Student: An aspartate on one helix of this target, an ArsR family transcriptional regulator from Eremococcus coleocola, offers its carboxylate to the first heavy-chain loop of an antibody Fv.

The target sequence is MQHEHELVQIFKLLGHPIRLTIVKLLSDADHMTVGAIVDAVELPQPTVSQQLAKLKAGNIVDAERAGTNVKYSLSNPIVKQIVKDIK

The starting Fv is VH: EVQLLESGGGVVQPGGSLRLSCAASGFKSKAFSSNWVRQAPGRGLEWVSAIGAVLGRTYYADSVKGRFTISRDNSKNTLYLQMNSLRAEDTAVYYCAKNELLERPGSQGIVIYYWGQGTLVTVSS VL: DIVMTQSPLSLPVTPGEPASISCRSSQSLLHIDGNNRLDWYLQKPGQSPQLLIYLASKRASGVPDRFSGSGSGTDFTLKISRVEAEDVGVYYCMQSLEKRLTFGQGTRLEIK

Predicted starting complex, target first:
């Protein structure tokens, strides 16, 4: 039941065009700041930040502080495999 | 190891067309945008066009908008510039240039880092 | 478009002496992330451009520490503490705040 709930949540989170785009970007380029993600995906920073917060709350990405910067990375092993398979 | 190689330059009459290609190899990541930058003989650098790697949004300098089209074939790692309605002022060396994620302690930037050797386009009567 | 203005356009220098190149933008290059989106390129004779400085002040890999960048907002400076013969070429500033990139006119550095 816990495992099925986690899978359902993953698919709900990945079923959004912006979140899927961010996840695919992070699978290709590791440990990116919000600013770098914004530049790469070409979307407004508030939109990117909101979607990153959802991905973090859903345990798909990790946020790591390095001094004054926050860097995001793809951390969920199920999601890493999903992105690898759909490439 | 990273290489960008432009081709397709040549001599063409005003009003003519050319398609430039830029073959890319040795890149770890396909996530960053690509650009065309030109340099008229004896002149400075002029940015021409860019295409984003993720959403594929395209951007053009006003001097070429409506006449030039940037595109990409990710399966071939090749960037294209279709140039129509060419004018004498389009005469230049055309460079392919690619962004990269650069990192130093406390900072991260996506900047144009890789440049090809350029291909010459000459538009003359 | 953001207009980039360099001065001087020609810079003759005696080897071993310092050099300074100014770049001004028609609007602030300070991005919301706190970085100034201003990069410096060198084009040596017969070569493609190469990155020297990014984000106003960060040296690219392999760039000697005699090169330094500074400034913020609309005013930026590239300095070479001791010019060497291999530093000859044309220096360009470029803004990357907007997707429609723009270069300065270039500064030709040459040995007296």
């Amino acid at each position: 039941m816990q495992h099925e709930h986690e899978l359902v949540q993953i698919f709900k989170l990945l079923g959004h065009p912006i979140r899927l785009t961010i996840v695919k970007l992070l699978s290709d380029a590791d440990h990116m700041t919000v600013g770098a993600i914004v530049d790469a995906v070409e979307l407004p920073q508030p939109t990117v930040s909101q979607q990153l917060a959802k991905l973090k709350a859903g345990n798909i990405v990790d946020a790591e502080r390095a001094g004054t910067n926050v860097k995001y990375s793809l951390s969920n092993p199920i999601v890493k495999q999903i992105v690898k398979d759909i490439k | 190891e990273v290489q960008l190689l432009e081709s397709g330059g040549g001599v063409v009459q005003p009003g003519g067309s050319l398609r430039l290609s830029c073959a890319a190899s040795g890149f770890k990541s396909k996530a960053f945008s690509s650009n065309w930058v030109r340099q008229a003989p004896g002149r400075g650098l002029e940015w021409v066009s860019a295409i984003g790697a993720v959403l594929g949004r395209t951007y053009y300098a006003d001097s070429v908008k409506g006449r030039f089209t940037i595109s990409r074939d990710n399966s071939k790692n090749t960037l294209y510039l279709q140039m129509n309605s060419l004018r004498a002022e389009d005469t230049a060396v055309y460079y392919c240039a690619k962004n990269e994620l650069l990192e130093r302690p406390g900072s991260q930037g996506i900047v144009i880092y890789y440049w090809g050797q350029g291909t010459l386009v000459t538009v003359s009567s | 478009d953001i207009v980039m203005t360099q001065s001087p356009l020609s810079l003759p220098v005696t080897p071993g002496e310092p050099a300074s190149i100014s770049c001004r933008s028609s609007q602030s290059l300070l991005h919301i992330d706190g970085n100034n989106r201003l990069d410096w390129y060198l084009q040596k004779p017969g070569q493609s451009p190469q990155l020297l400085i990014y984000l106003a002040s960060k040296r690219a890999s392999g760039v000697p520490d005699r090169f330094s960048g500074s400034g913020s907002g609309t005013d930026f400076t590239l300095k070479i503490s001791r010019v060497e013969a291999e530093d000859v070429g044309v220096y360009y500033c470029m803004q990357s705040l907007e997707k429609r990139l723009t270069f300065g006119q270039g500064t030709r550095l040459e040995i007296k």

How should I read what follows?

Tutor: Every structure and binding outcome here is predicted, and none is measured. Numbering is sequential along each chain. HC and LC mark the antibody's heavy and light chains, and unmarked residues, such as that aspartate, Asp28, are the target's. Each step is compared with the template, the best design so far.

Student: What do HC A31S and HC T58I do?

Tutor: They are predicted to be advantageous, and both enter the template. In CDR-H1, HC Ser31 keeps the alanine's backbone hydrogen bond to Asp28 and adds one from its hydroxyl. Neither residue at HC 58 makes steady target contact, and LC Lys99 loses its salt bridge to Glu42. The hydroxyl plausibly helps, but its contribution isn't isolated.

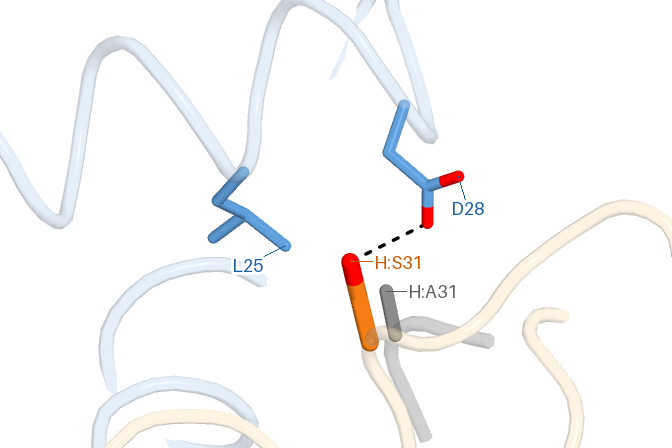
HC A31S beside target Leu25 and Asp28, with the old side chain gray, the new one orange and target residues blue. These views use one predicted model apiece and draw its polar contacts as dashes; only those that persist from model to model count as bonds in the text.

Student: And HC F32V, next door?

Tutor: The predicted effect is strongly negative. HC Phe32 rests against Ala29 and Ala40, whereas valine makes no lasting contact, and the backbone bonds from HC Lys30 and HC Ser31 to Asp28 disappear. Valine is probably too short to replace the ring.

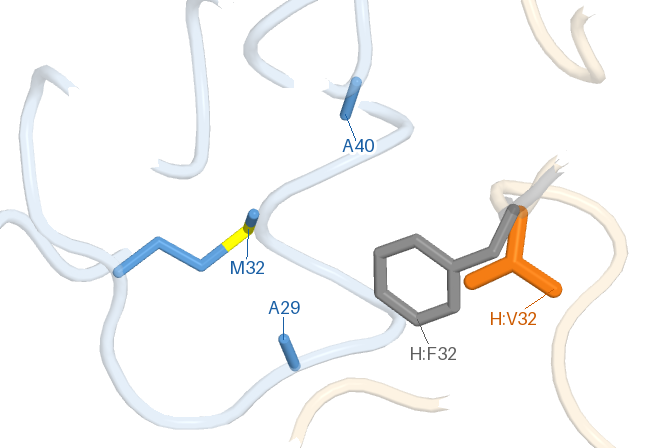
HC F32V with target Ala29, Met32 and Ala40.

Student: What about HC R57K with LC D33K?

Tutor: That is expected to hurt. In CDR-H2, HC Lys57 keeps the arginine's bond to the Glu42 backbone but loses its packing. LC Lys33, replacing a marginal aspartate in CDR-L1, engages Gly35 and forms a salt bridge with Asp39. Yet CDR-H1 loses its backbone bonds to Asp28, so a local gain may carry a distant cost.

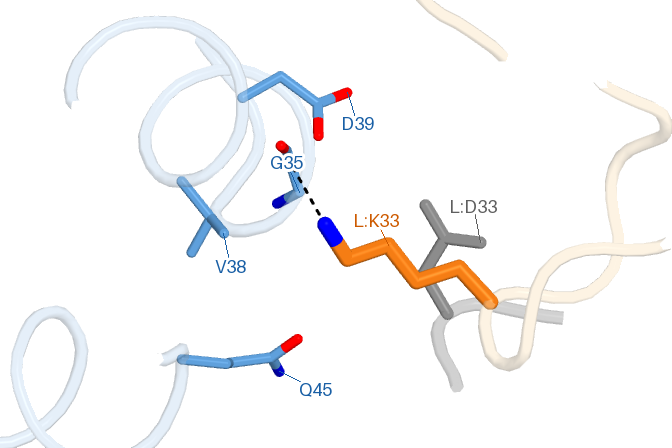
LC D33K with target Gly35, Val38, Asp39 and Gln45.

Student: How do HC S29D and LC R37Y fare?

Tutor: They are predicted to destabilize the complex severely, leaving no reliable pose. HC Ser29 hydrogen-bonds to Asp28, where another carboxylate could be repelled. LC Arg37 pairs with Asp39, and tyrosine lacks its charge. Either could be responsible.

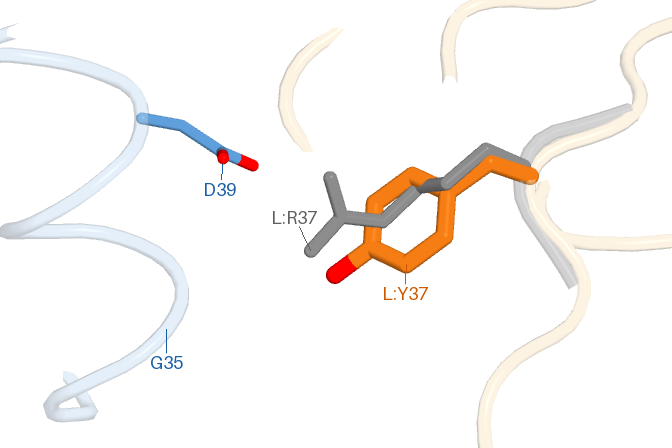
LC R37Y, laid onto the earlier design's pose, with target Gly35 and Asp39.

Student: What happens with HC S33N?

Tutor: It is predicted to be very damaging, and the antibody cannot be placed with confidence. HC Ser33 only grazes Glu42, so lost contacts explain little. Perhaps the base of CDR-H1 lacks room for asparagine.

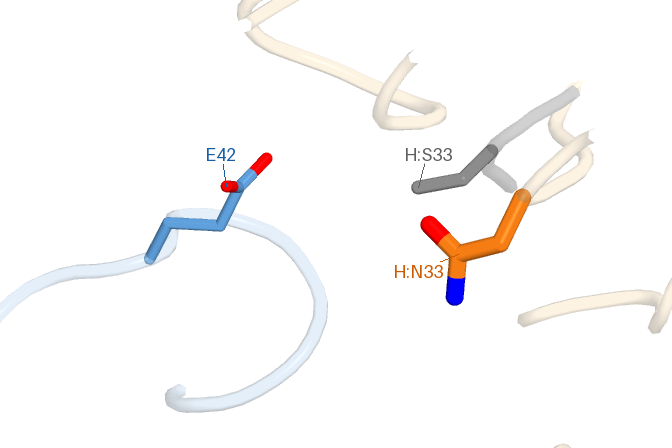
HC S33N with target Glu42.

Student: And HC L101V, in CDR-H3?

Tutor: That is expected to hurt badly, again with no trustworthy pose. The leucine merely brushes Met32 and Ala36, which doesn't account for the drop. Valine's branching near the backbone might disturb the loop.

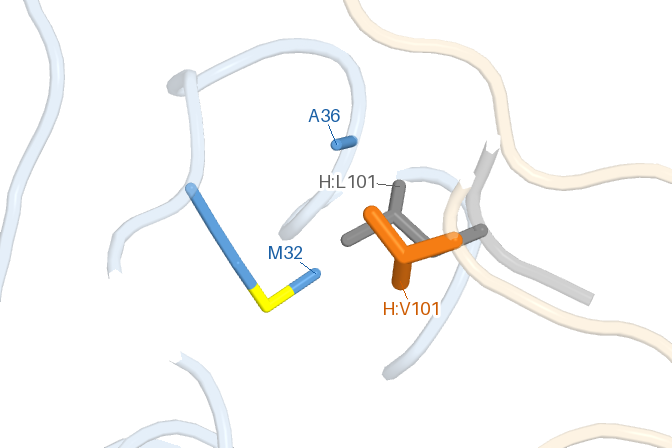
HC L101V with target Met32 and Ala36.

Student: What of HC F32Y with LC I32T?

Tutor: The predicted effect is negative. HC Tyr32 keeps Ala40 but lets go of Ala29, while LC Thr32 trades isoleucine's packing on Gln45 for a hydrogen bond. The CDR-H1 backbone bonds to Asp28 go, as does the contact of HC Val54 with Val41. This step cannot divide the blame.

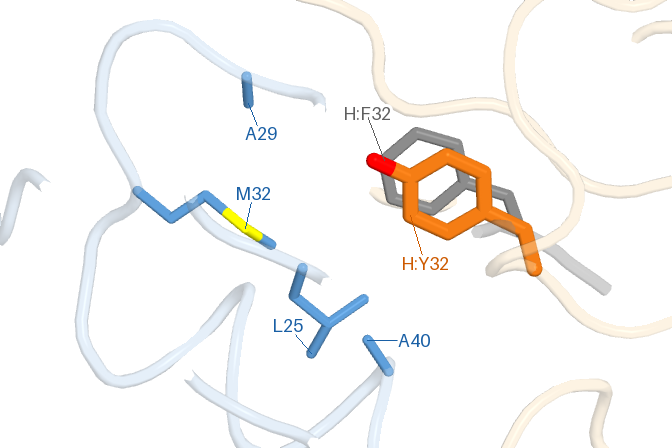
HC F32Y with target Leu25, Ala29, Met32 and Ala40.

Student: How about HC V54L with LC H31R?

Tutor: They are predicted to stabilize the complex, and both join the template. In CDR-H2, HC Leu54 keeps valine's contacts with Ala40 and Val41 and extends to Thr21 and Leu25, probably covering that nonpolar patch better. LC His31 only skims Gln45, whereas arginine bonds to the Gly35 backbone and pairs with Asp39. Both changes suit their surroundings, so the credit stays with the pair.

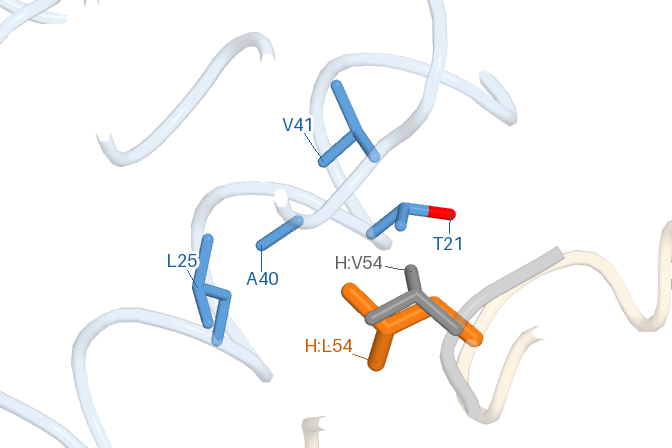
HC V54L with target Thr21, Leu25, Ala40 and Val41.

Student: What does LC I32F do?

Tutor: It is expected to help, and it is carried forward. Isoleucine packs against Gln45 alone, while the ring also covers Gly35 and Val38, and LC Arg31 now settles against Gly35. Having no side chain, glycine likely leaves a flat spot that suits an aromatic face.

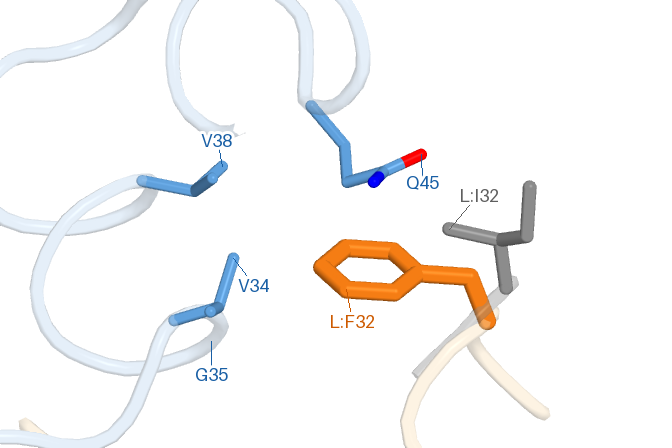
LC I32F with target Val34, Gly35, Val38 and Gln45.

Student: And LC R37K?

Tutor: It is predicted to be tolerated, with no gain, so the template keeps arginine. Lysine preserves the salt bridge to Asp39, although LC Phe32 slips off Val38. Positive charge seems to be the main requirement.

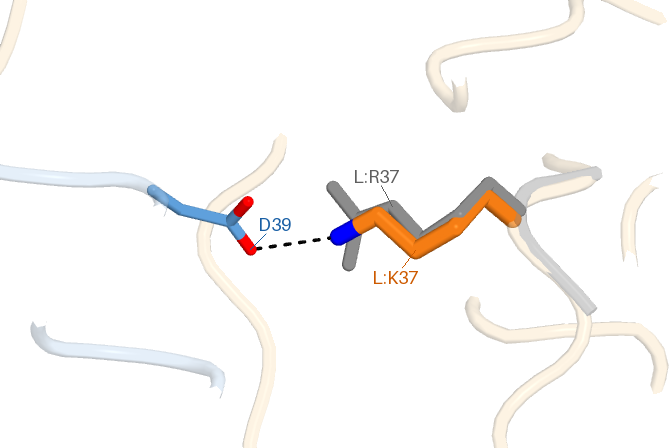
LC R37K with target Asp39.

Student: What about HC G52N with HC R57K?

Tutor: The predicted effect is neutral, and neither is kept. Where glycine hardly reaches Glu42, HC Asn52 hydrogen-bonds to it and to the Ala40 backbone. HC Ser33 also bonds to Glu42, but HC Lys57 gives up the arginine's bond to that residue's backbone. Gains and losses may cancel.

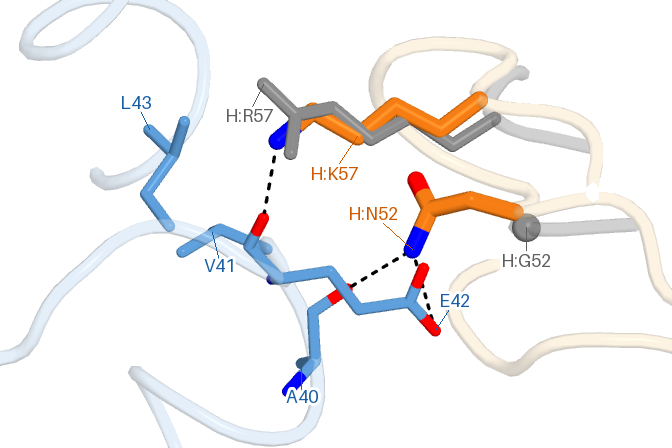
HC G52N and HC R57K with target Ala40, Val41, Glu42 and Leu43.

Student: How do HC I110V and LC K99Y turn out?

Tutor: They are predicted to be highly damaging. In CDR-H3, HC Ile110 lies against Ala36, Asp39 and Ala40, and in CDR-L3, LC Lys99 leans on Glu42. Neither replacement holds steady contact. HC Val111 picks up Asp39, but CDR-H1 loses bonds to Asp28. Shorter reach, lost charge or both could matter.

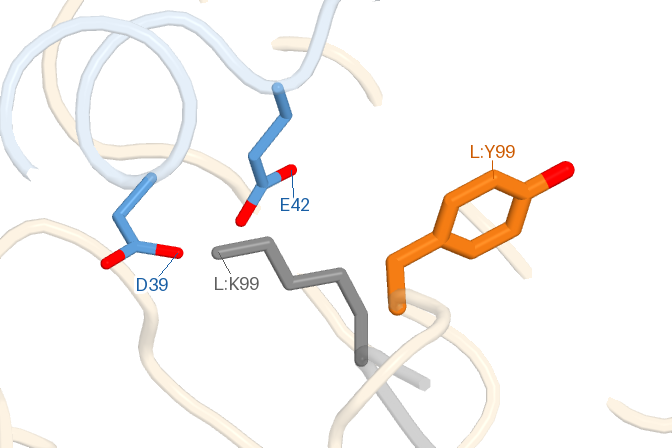
LC K99Y with target Asp39 and Glu42.

Student: And HC Q108Y with HC I110R?

Tutor: The predicted effect is sharply negative, and the pose shifts. HC Gln108 hydrogen-bonds to the backbones of His31 and Thr33 and to the Thr33 side chain, while tyrosine only skirts Asp39. HC Arg110 gains a salt bridge to Asp39 but abandons Ala36 and Ala40, and bonds to Asp28 break. The new charge pair apparently cannot replace that close fit.

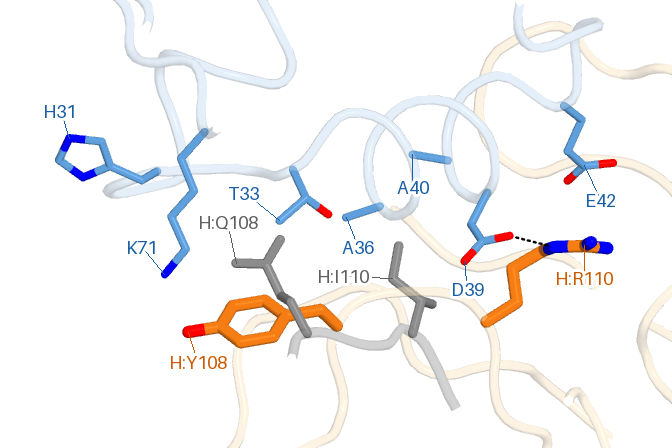
HC Q108Y and HC I110R with target His31, Thr33, Ala36, Asp39, Ala40, Glu42 and Lys71.

Student: What of HC L55M with LC R37K?

Tutor: They are predicted to be tolerated, and the template stands. In CDR-H2, HC Met55 keeps leucine's contact with Thr21 but loses Leu43, and LC Lys37 again pairs with Asp39. Added packing by HC Ser31 on Asp28 and HC Arg57 on Glu42 may compensate.

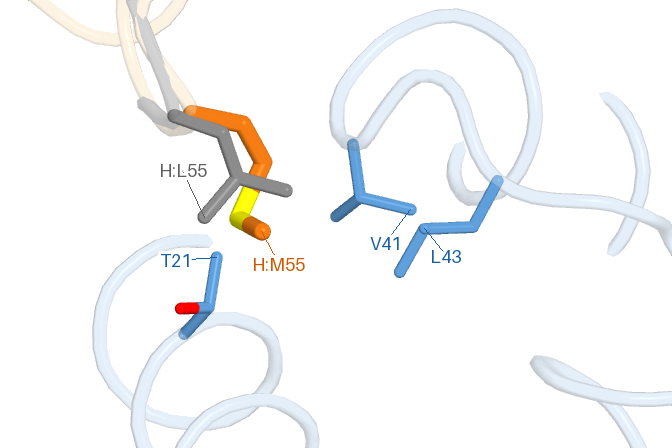
HC L55M with target Thr21, Val41 and Leu43.

Student: And HC F32Y on its own?

Tutor: It is expected neither to help nor to hurt, so phenylalanine stays. Both rings rest on Ala40. The backbone bonds from HC Lys30 and HC Ser31 to Asp28 vanish, so losing them isn't always costly. This casts suspicion on LC I32T in the earlier pairing, though the template has since changed.

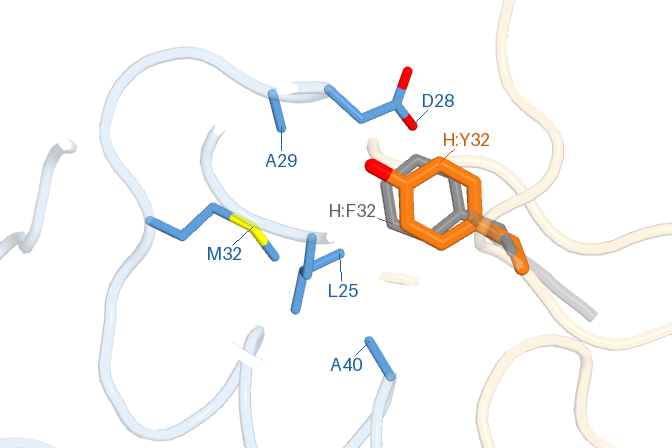
HC F32Y with target Leu25, Asp28, Ala29, Met32 and Ala40.

Student: What do HC K28R and HC I110L do?

Tutor: Their predicted effect is neutral, and neither is adopted. Lysine and arginine at HC 28 both make only glancing contact with Asp28. HC Leu110 loses Ala36 but retains Asp39 and Ala40, suggesting that a nonpolar side chain of isoleucine's size suffices.

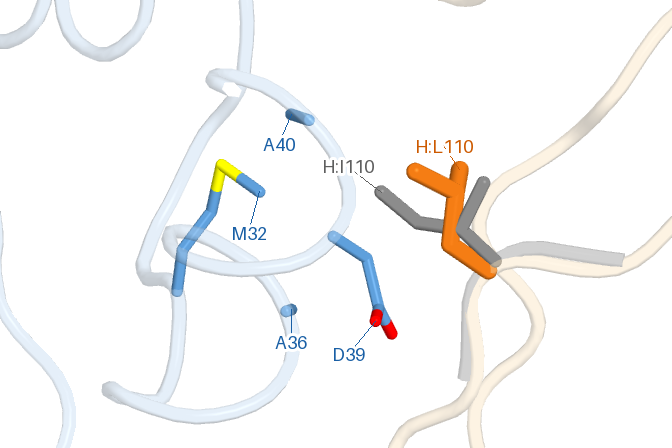
HC I110L with target Met32, Ala36, Asp39 and Ala40.

Student: Which design comes out best?

Tutor: The one carrying HC A31S, HC T58I, HC V54L, LC H31R and LC I32F. It is predicted to be far better than the start, with a confidently modelled interface.

Its sequence is VH: EVQLLESGGGVVQPGGSLRLSCAASGFKSKSFSSNWVRQAPGRGLEWVSAIGALLGRIYYADSVKGRFTISRDNSKNTLYLQMNSLRAEDTAVYYCAKNELLERPGSQGIVIYYWGQGTLVTVSS VL: DIVMTQSPLSLPVTPGEPASISCRSSQSLLRFDGNNRLDWYLQKPGQSPQLLIYLASKRASGVPDRFSGSGSGTDFTLKISRVEAEDVGVYYCMQSLEKRLTFGQGTRLEIK

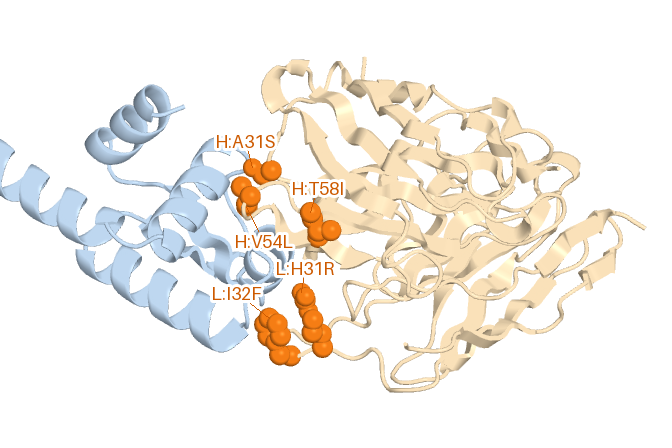
The whole final complex, with the target pale blue, the binder pale orange and side chains that differ from the start as orange spheres.

Student: So what does this target want from a binder?

Tutor: The predictions favor matching its acidic residues with hydrogen-bond donors and positive charges: serines at HC 29 and HC 31 for Asp28, and arginine at LC 31 with arginine or lysine at LC 37 for Asp39. HC Arg57, HC Tyr59 and LC Lys99 surround Glu42. In CDR-H3, HC Gln108 grips the backbone around Thr33, HC Glu103 pairs with Lys71, and HC Gly106 bonds to Asn69.

They also favor ample nonpolar side chains over the helices: aromatic rings at HC 32 and LC 32, leucine at HC 54 and HC 101, leucine or methionine at HC 55, and isoleucine or leucine at HC 110.

They disfavor valine at HC 32 or HC 101 and asparagine at HC 33. On evidence from paired mutations only, they also warn against an acid at HC 29, threonine at LC 32, lysine at LC 33, valine or arginine at HC 110, and tyrosine at HC 108, LC 37 or LC 99.